Scientist: The target is a bacterial group II intron maturase-specific domain-containing protein: MGTSGAPRVAKASFARLMYKLKPILRRGRGRSLLGTIQALTMILRGWRTYYALDDWKEIFERIDIHIRRHLRKLIWRAWKCPKTRERELRRRGLSSEQVWKSSVNGRGPWWNANASHTLKAFPNSVFWRMGLYSLLSKA

The starting design is a 90-residue minibinder: SAWVWDLGMGFMSDLFDLFAELLAAGEPSASEEFKERSDELKEGFKERVREEAKKRGPSEEEKDDEEELLEFFRDLKEALQRHFARKLAQ

A model of the two together, with the target as the first chain:
Amino acid sequence: MGTSGAPRVAKASFARLMYKLKPILRRGRGRSLLGTIQALTMILRGWRTYYALDDWKEIFERIDIHIRRHLRKLIWRAWKCPKTRERELRRRGLSSEQVWKSSVNGRGPWWNANASHTLKAFPNSVFWRMGLYSLLSKA
Amino acid sequence: SAWVWDLGMGFMSDLFDLFAELLAAGEPSASEEFKERSDELKEGFKERVREEAKKRGPSEEEKDDEEELLEFFRDLKEALQRHFARKLAQ
């Protein structure tokens, strides 16, 4: 016996979104960062048109933040060794001290995805310029 | 492995179910009850992951997935709590 109403609609909407995002956010073979962003954008844009922003803005913001952290995790995991991490961070303007500390801190990809050095190297604008759709977008 | 994500999606769905139930009931204690019961959902997820890991054998990938889902669950729980408290104050 189910219940009906607005909260039930939001439940179905959220579960469906996470189901669609799962294969994209879990590392896919052969998918580039750009390809990942393109796939995410198709899902997010379609999902957003079904559901009103005004009731759920804070939740949409949290999903956006989660997706960006996941993208930073994927980037971090693609850098397989400290020298690659150092080179890529330096190219993005971090100081030599930040680069060294960041590349050898002993932390995993998820931790590093939210670390200050990764946020500096990959600000939100990087993903926006690559076409990442935001659930906070005005239609 | 996808099984951690499948369990996580179930608990995320349960979180929304709890939100809907307590919002519809409209009782003065609903906000505190949401906090308490959502914490129980989180602990249930952790226990289910532990139980499944015993059957399947643990892996680093699944530990990472659990951490990601727990942080996402926490973020969503906090957003729902704020939304919920605002609706009850109206």
């Amino acid at each position: 016996m189910g219940t009906s109403g607005a909260p039930r609609v939001a439940k179905a909407s959220f579960a469906r979104l996470m189901y669609k995002l799962k294969p994209i956010l879990r590392r896919g073979r052969g998918r580039s960062l750009l390809g990942t962003i393109q796939a995410l954008t198709m899902i997010l844009r379609g999902w957003r048109t079904y559901y009103a922003l005004d009731d759920w803005k804070e939740i949409f913001e949290r999903i956006d933040i989660h997706i960006r952290r996941h993208l930073r995790k994927l980037i971090w995991r693609a850098w397989k060794c400290p020298k690659t991490r150092e080179r890529e961070l330096r190219r993005r303007g971090l100081s030599s001290e930040q680069v060294w500390k960041s590349s050898v801190n002993g932390r995993g990809p998820w931790w590093n995805a939210n670390a200050s050095h990764t946020l500096k190297a990959f600000p939100n604008s990087v993903f926006w310029r690559m076409g990442l759709y935001s659930l906070l977008s005005k239609a | 492995s996808a099984w951690v994500w499948d369990l996580g999606m179930g608990f995320m769905s349960d979180l929304f179910d709890l939100f809907a139930e307590l919002l519809a009931a409209g009782e003065p204690s609903a906000s505190e009850e949401f906090k308490e019961r959502s914490d129980e959902l989180k602990e249930g997820f952790k226990e289910r992951v532990r139980e499944e890991a015993k059957k399947r054998g643990p892996s680093e990938e699944e530990k990472d997935d659990e951490e990601e889902l727990l942080e996402f669950f926490r973020d969503l729980k906090e957003a729902l709590q704020r939304h919920f408290a605002r609706k009850l104050a109206q």

How does it sit?

Colleague: All structures and outcomes here are computed predictions, not measurements. Binder helices 1 and 3 lay Trp5, Met9, Phe16, Phe19, Phe72 and Leu80 against a largely hydrophobic target surface that includes Phe14, Met18, Leu25, Trp56, Ile59 and Ile63. Around it, acidic binder residues pair with target lysines and Arg69.

Scientist: In helix 1, Met12 has no stable contact, while Phe16 rests on target Phe14 and Ile59. How do you rate M12I with F16Y?

Colleague: Most likely harmful to predicted binding. Ile12 finds no lasting partner, and Tyr16 keeps only target Phe14. The added hydroxyl may suit this nonpolar patch poorly.

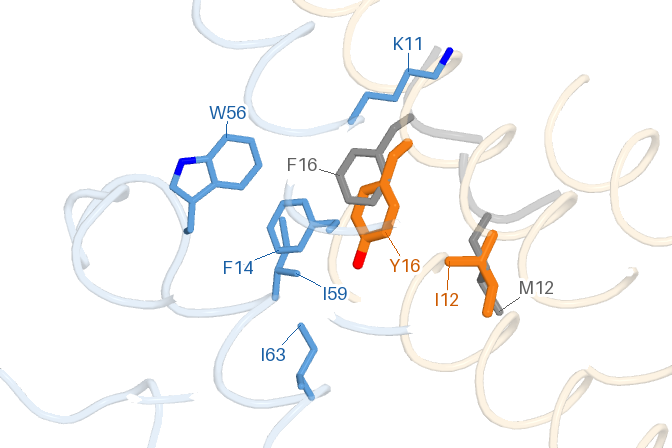
F16Y and M12I near target Phe14, Trp56 and Ile59, with old side chains gray, new ones orange and target residues blue. Dashes in these pictures mark polar contacts in a single prediction; a bond that most other predictions lack is treated as absent in the text.

Scientist: Ala20 in helix 1 touches target Pro7, and Leu80 in helix 3 touches target Ile59. Does the variant with A20N and L80I hold on as well?

Colleague: Yes, and it is predicted to hold better, so both carry forward. Asn20 grazes target Trp56, and Ile80 stays on target Ile59. Binder Lys87 gains a salt bridge to target Asp55, while binder Arg82 loses its bridge to target Glu58. Neither substitution can be credited alone.

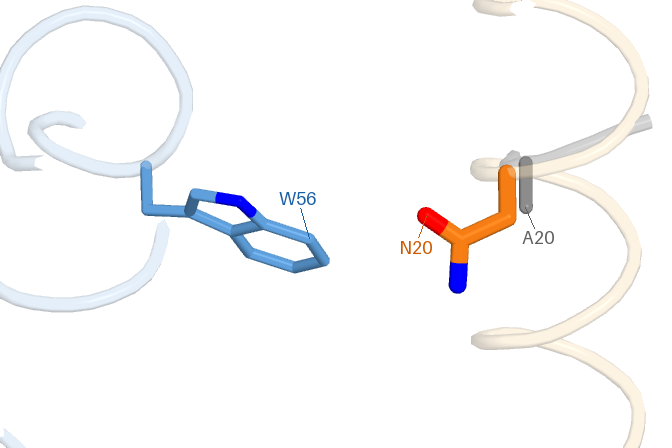
A20N beside target Trp56, with the old binder laid onto the new pose.

Scientist: Ala2 in helix 1 touches target Arg26. Arg86 in helix 3 pairs with target Glu58 and hydrogen-bonds to the target's Asp54 backbone. Would A2R with R86K raise or lower binding relative to the best design so far?

Colleague: The prediction is lower. Lys86 keeps only the salt bridge, and Arg2 sits near target Arg27, where like charges probably repel.

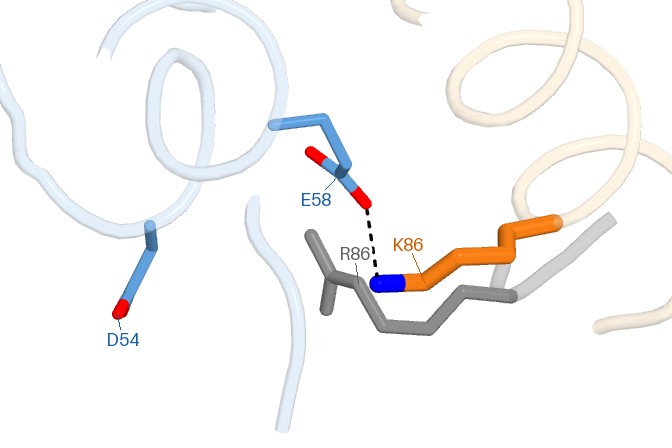
R86K with target Asp54 and Glu58.

Scientist: Does R86H, at that same position, strengthen or weaken the complex alongside E61D? Glu61 in helix 3 pairs with target Arg26.

Colleague: The pair weakens it in the model. Neither new residue keeps a steady contact, perhaps for lack of reach, and binder Asp6 and Lys87 also lose salt bridges.

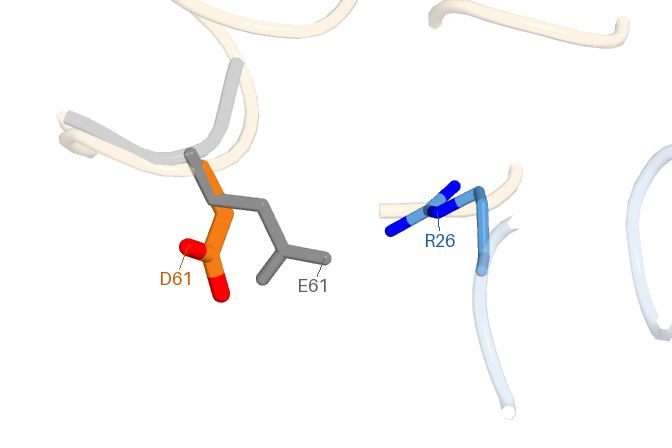
E61D with target Arg26.

Scientist: Binder Met12 now touches target Phe14, and binder Phe16 meets target Phe14 and Trp56. How do M12R and F16W rate together?

Colleague: Very harmful, by prediction. No reliable pose emerges, so there are no contacts to read. A charge and a larger ring may be hard to fit into this hydrophobic patch.

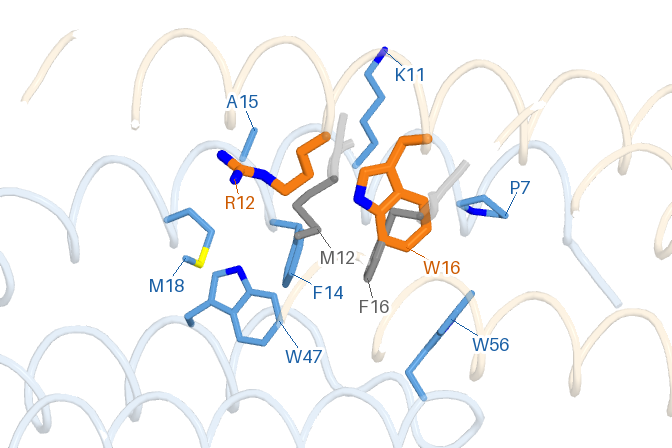
F16W and M12R amid target Lys11, Phe14, Met18 and Trp56.

Scientist: In helix 3, Asp65 pairs with target Arg26, and Phe72 nestles against target Met18, Ile63 and His66. Does the binder hold on as well with D65S and F72N?

Colleague: No, it is expected to hold far less well, and its placement becomes uncertain. Removing both a charge and a large nonpolar ring plausibly leaves it poorly anchored.

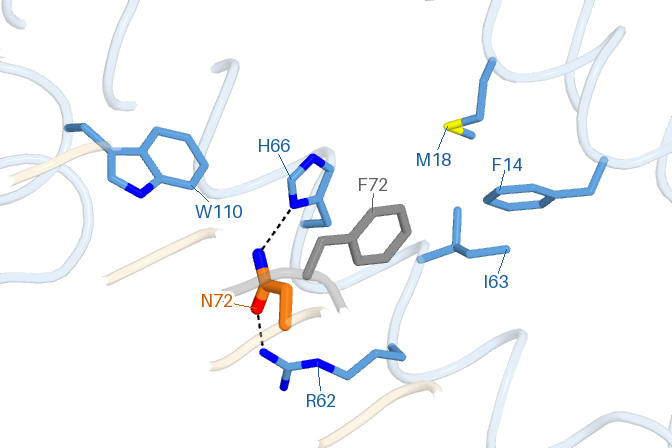
F72N among target Met18, Ile63 and His66.

Scientist: Would F72Y there raise or lower binding together with E68T? Glu68, a helical turn away, pairs with target Lys73 and leans on target Trp110.

Colleague: They sharply lower predicted binding. Thr68 still touches the tryptophan but forms no salt bridge, and Tyr72 retains only target His66. Lost charge pairing and a hydroxyl in a greasy site could both contribute.

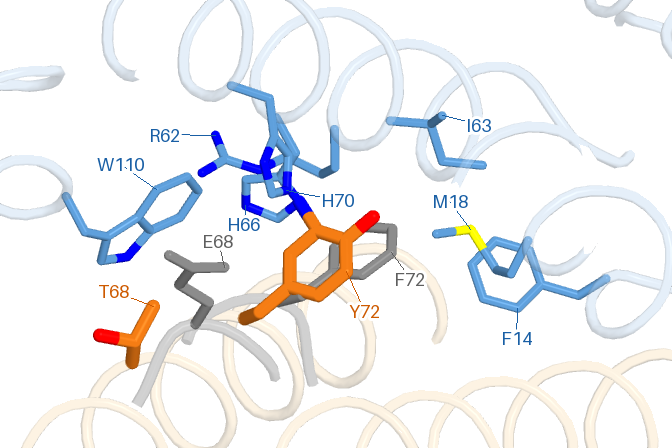
F72Y and E68T with target Met18, Ile63, His66 and Trp110.

Scientist: Phe19 in helix 1 lies against target Trp56 and Ile59. Glu71 in helix 3 pairs with target Arg69 and hydrogen-bonds to target Trp110. Do F19Y and E71D strengthen or weaken the complex?

Colleague: They strengthen the modelled complex, and both are kept. Tyr19 stays on target Trp56, and Asp71 preserves the glutamate's interactions. Binder Glu61, Asp64 and Glu68 gain contacts with target Arg77, Pro109 and His66, respectively. The shorter acid might seat helix 3 more snugly, though the tyrosine could also matter.

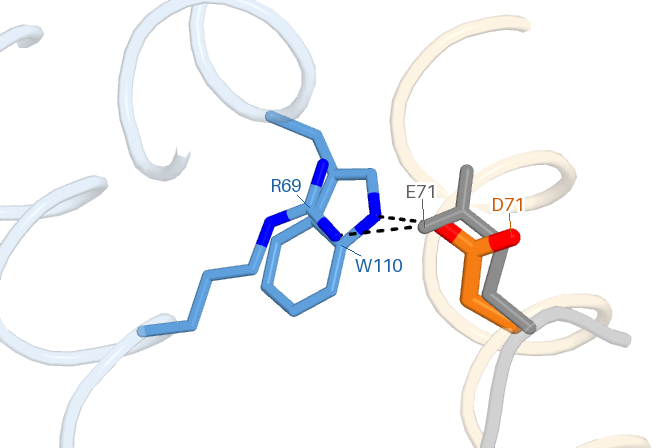
E71D with target Arg69 and Trp110.

Scientist: Binder Phe72 still meets target Met18, Ile63 and His66. How would you rate F72I alone?

Colleague: Harmful, the prediction says. Of those partners, Ile72 reaches only His66. Being hydrophobic seems insufficient here, and the site probably needs the ring's size and shape.

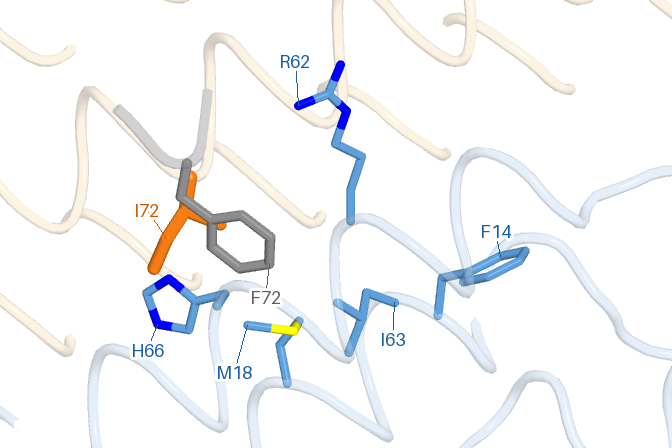
F72I facing target Met18, Ile63 and His66.

Scientist: Binder Glu68 now hydrogen-bonds to target His66 and His70 while pairing with target Lys73. Further along helix 3, Ala79 touches target Glu58 and Ile59. Does the variant with E68K and A79Q hold on as well?

Colleague: No, its computed hold is far weaker. Gln79 keeps the alanine's partners, but Lys68 loses the hydrogen bonds and puts a positive charge beside target Lys73, suggesting repulsion.

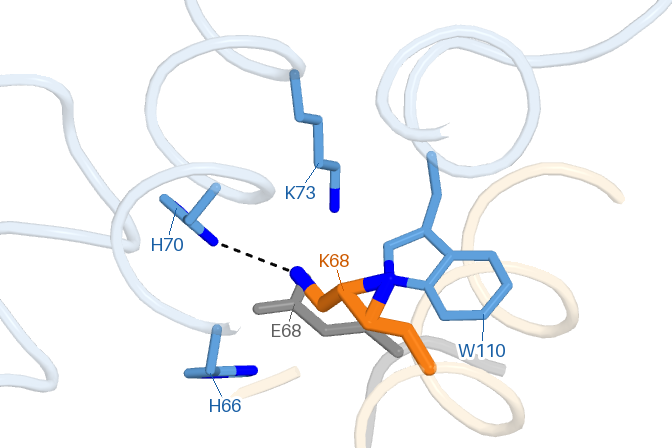
E68K with target His66, His70, Lys73 and Trp110.

Scientist: His83 in helix 3 contacts target Asp55 and Trp56, hydrogen-bonding to the aspartate's backbone. Would H83M raise or lower binding?

Colleague: Neither; predicted binding is about the same, so histidine stays. Met83 lies against target Trp56 and Ile59, and that nonpolar contact may offset the lost hydrogen bond.

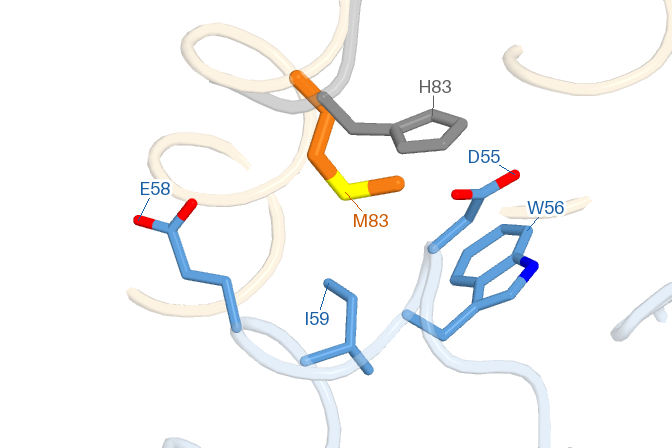
H83M beside target Asp55, Trp56 and Ile59.

Scientist: Binder Ile80 rests on target Ile59. Does I80L, restoring the starting residue, strengthen or weaken the complex?

Colleague: It is predicted to strengthen it, giving a new best design so far. Leu80 has the same partner, so its own contacts don't explain the gain. Binder Met9 and Met12 pick up target Leu21 and Met18, and target Arg26 trades binder Glu61 and Asp65 for Asp6. Leucine's greater comfort in a helix may help.

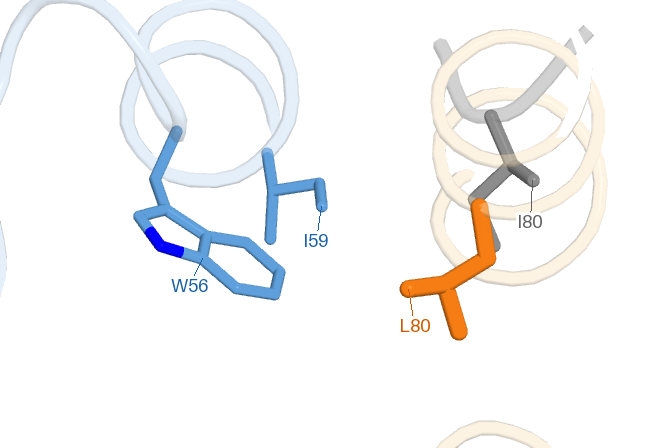
I80L with target Trp56 and Ile59.

Scientist: How do you rate L80H at that spot, combined with D6H? Asp6 in helix 1 forms salt bridges with target Lys22 and Arg26.

Colleague: Likely harmful to modelled binding. The binder shifts, His6 has no steady partner, and His80 meets target Trp56 instead of Ile59. Histidine probably substitutes poorly for the acid, the aliphatic side chain, or both.

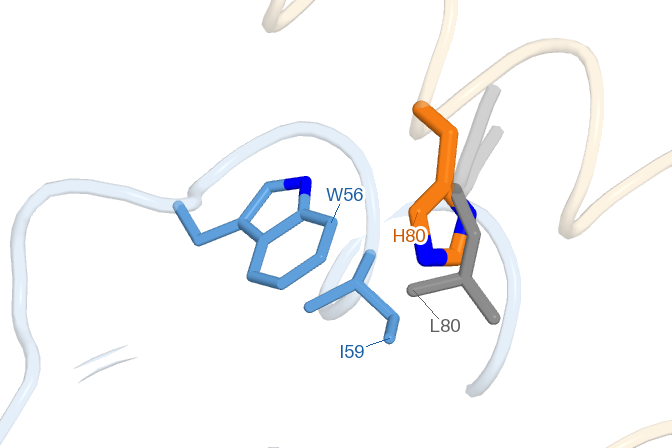
L80H with target Trp56 and Ile59.

Scientist: In helix 3, Glu68 engages target His66, His70, Lys73 and Trp110, and Lys87 pairs with target Asp55. With E68R and K87L, does the binder hold on as well?

Colleague: No, far less well in the prediction. In an altered pose, Arg68 hydrogen-bonds to the target's Leu25 backbone but lies near target Lys73, while Leu87 swaps the salt bridge for contact with target Thr3. A positive charge at binder position 68 again looks unwelcome, though its effect isn't isolated.

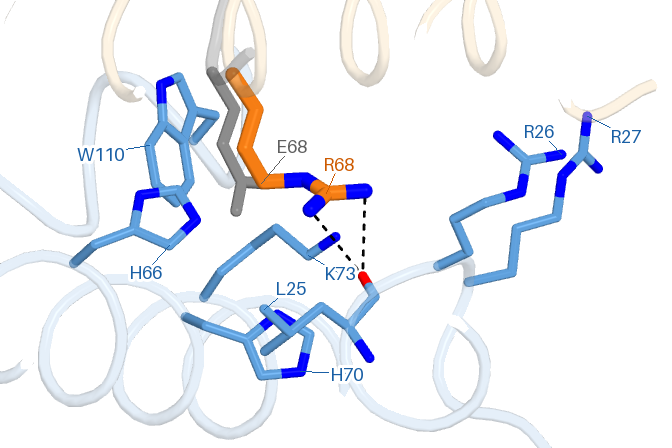
E68R among target Leu25, His66, His70, Lys73 and Trp110.

Scientist: Trp5 in helix 1 covers target Leu25, Arg26 and His70. Asp64 in helix 3 pairs with target Lys73 and contacts target Pro109 and Trp110. Would W5V with D64S raise or lower binding?

Colleague: They are expected to lower it. The binder moves, Val5 lands on target Tyr19, and Ser64 makes no lasting contact. Valine presumably cannot span the tryptophan's patch, and serine lacks the charge for a salt bridge.

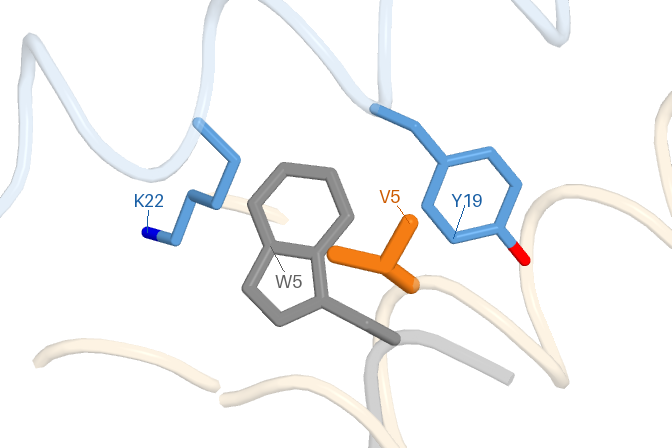
W5V near target Tyr19 and Lys22, with the old binder laid onto the new pose.

Scientist: In helix 3, Asp71 engages target Arg69 and Trp110, while Asp75 only brushes target Arg62. Do D71R and D75W strengthen or weaken the complex?

Colleague: They greatly weaken the predicted complex, leaving no dependable pose. Arg71 might repel target Arg69, and Trp75 might crowd the interface.

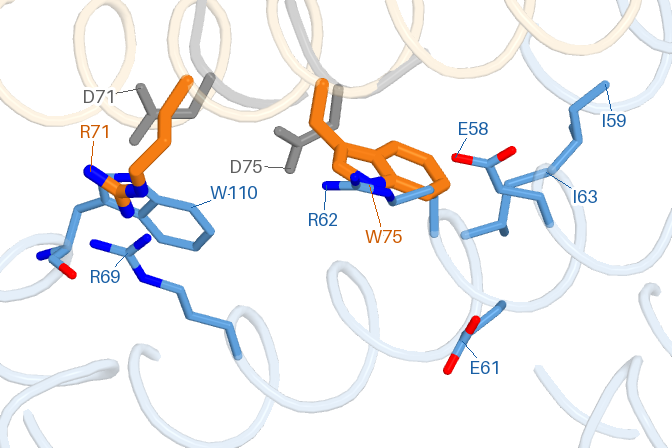
D75W and D71R near target Arg62, Arg69 and Trp110, with the variant laid onto the earlier design's pose.

Scientist: Which design comes out best overall?

Colleague: The one carrying F19Y, A20N and E71D, with Leu80 restored. It ranks far above the start, and its interface is predicted with confidence. Its sequence is: SAWVWDLGMGFMSDLFDLYNELLAAGEPSASEEFKERSDELKEGFKERVREEAKKRGPSEEEKDDEEELLDFFRDLKEALQRHFARKLAQ

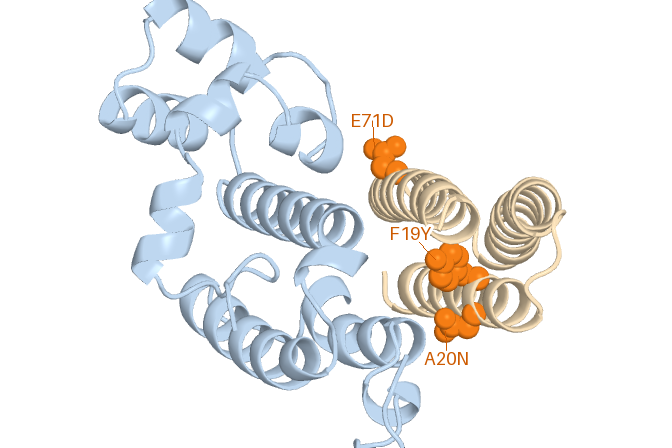
The whole final complex, with the target pale blue, the binder pale orange and side chains that differ from the start as orange spheres.

Scientist: What does this target want from a binder?

Colleague: The predictions favor a hydrophobic center edged with complementary charges. Single substitutions give the clearest evidence: on the binder, Phe72 suits target Met18, Ile63 and His66, and Leu80 suits target Ile59, each better than isoleucine. Position 83 accepts histidine or methionine.

The rest relies on contacts and paired substitutions. Helix 1 fares best with large nonpolar side chains at Trp5, Met9, Met12 and Phe16, and an aromatic ring at 19 against target Trp56. Acids are favored at binder positions 6, 61, 64, 65, 68 and 71, facing the target's basic stretch from Arg69 to Arg77 and its Lys22 and Arg26. Binder Arg86 and Lys87 complement target Glu58 and Asp55.

The predictions argue against positive charges at binder positions 68 and 71, polar groups in the hydrophobic center, and smaller side chains in place of Trp5 or Phe72.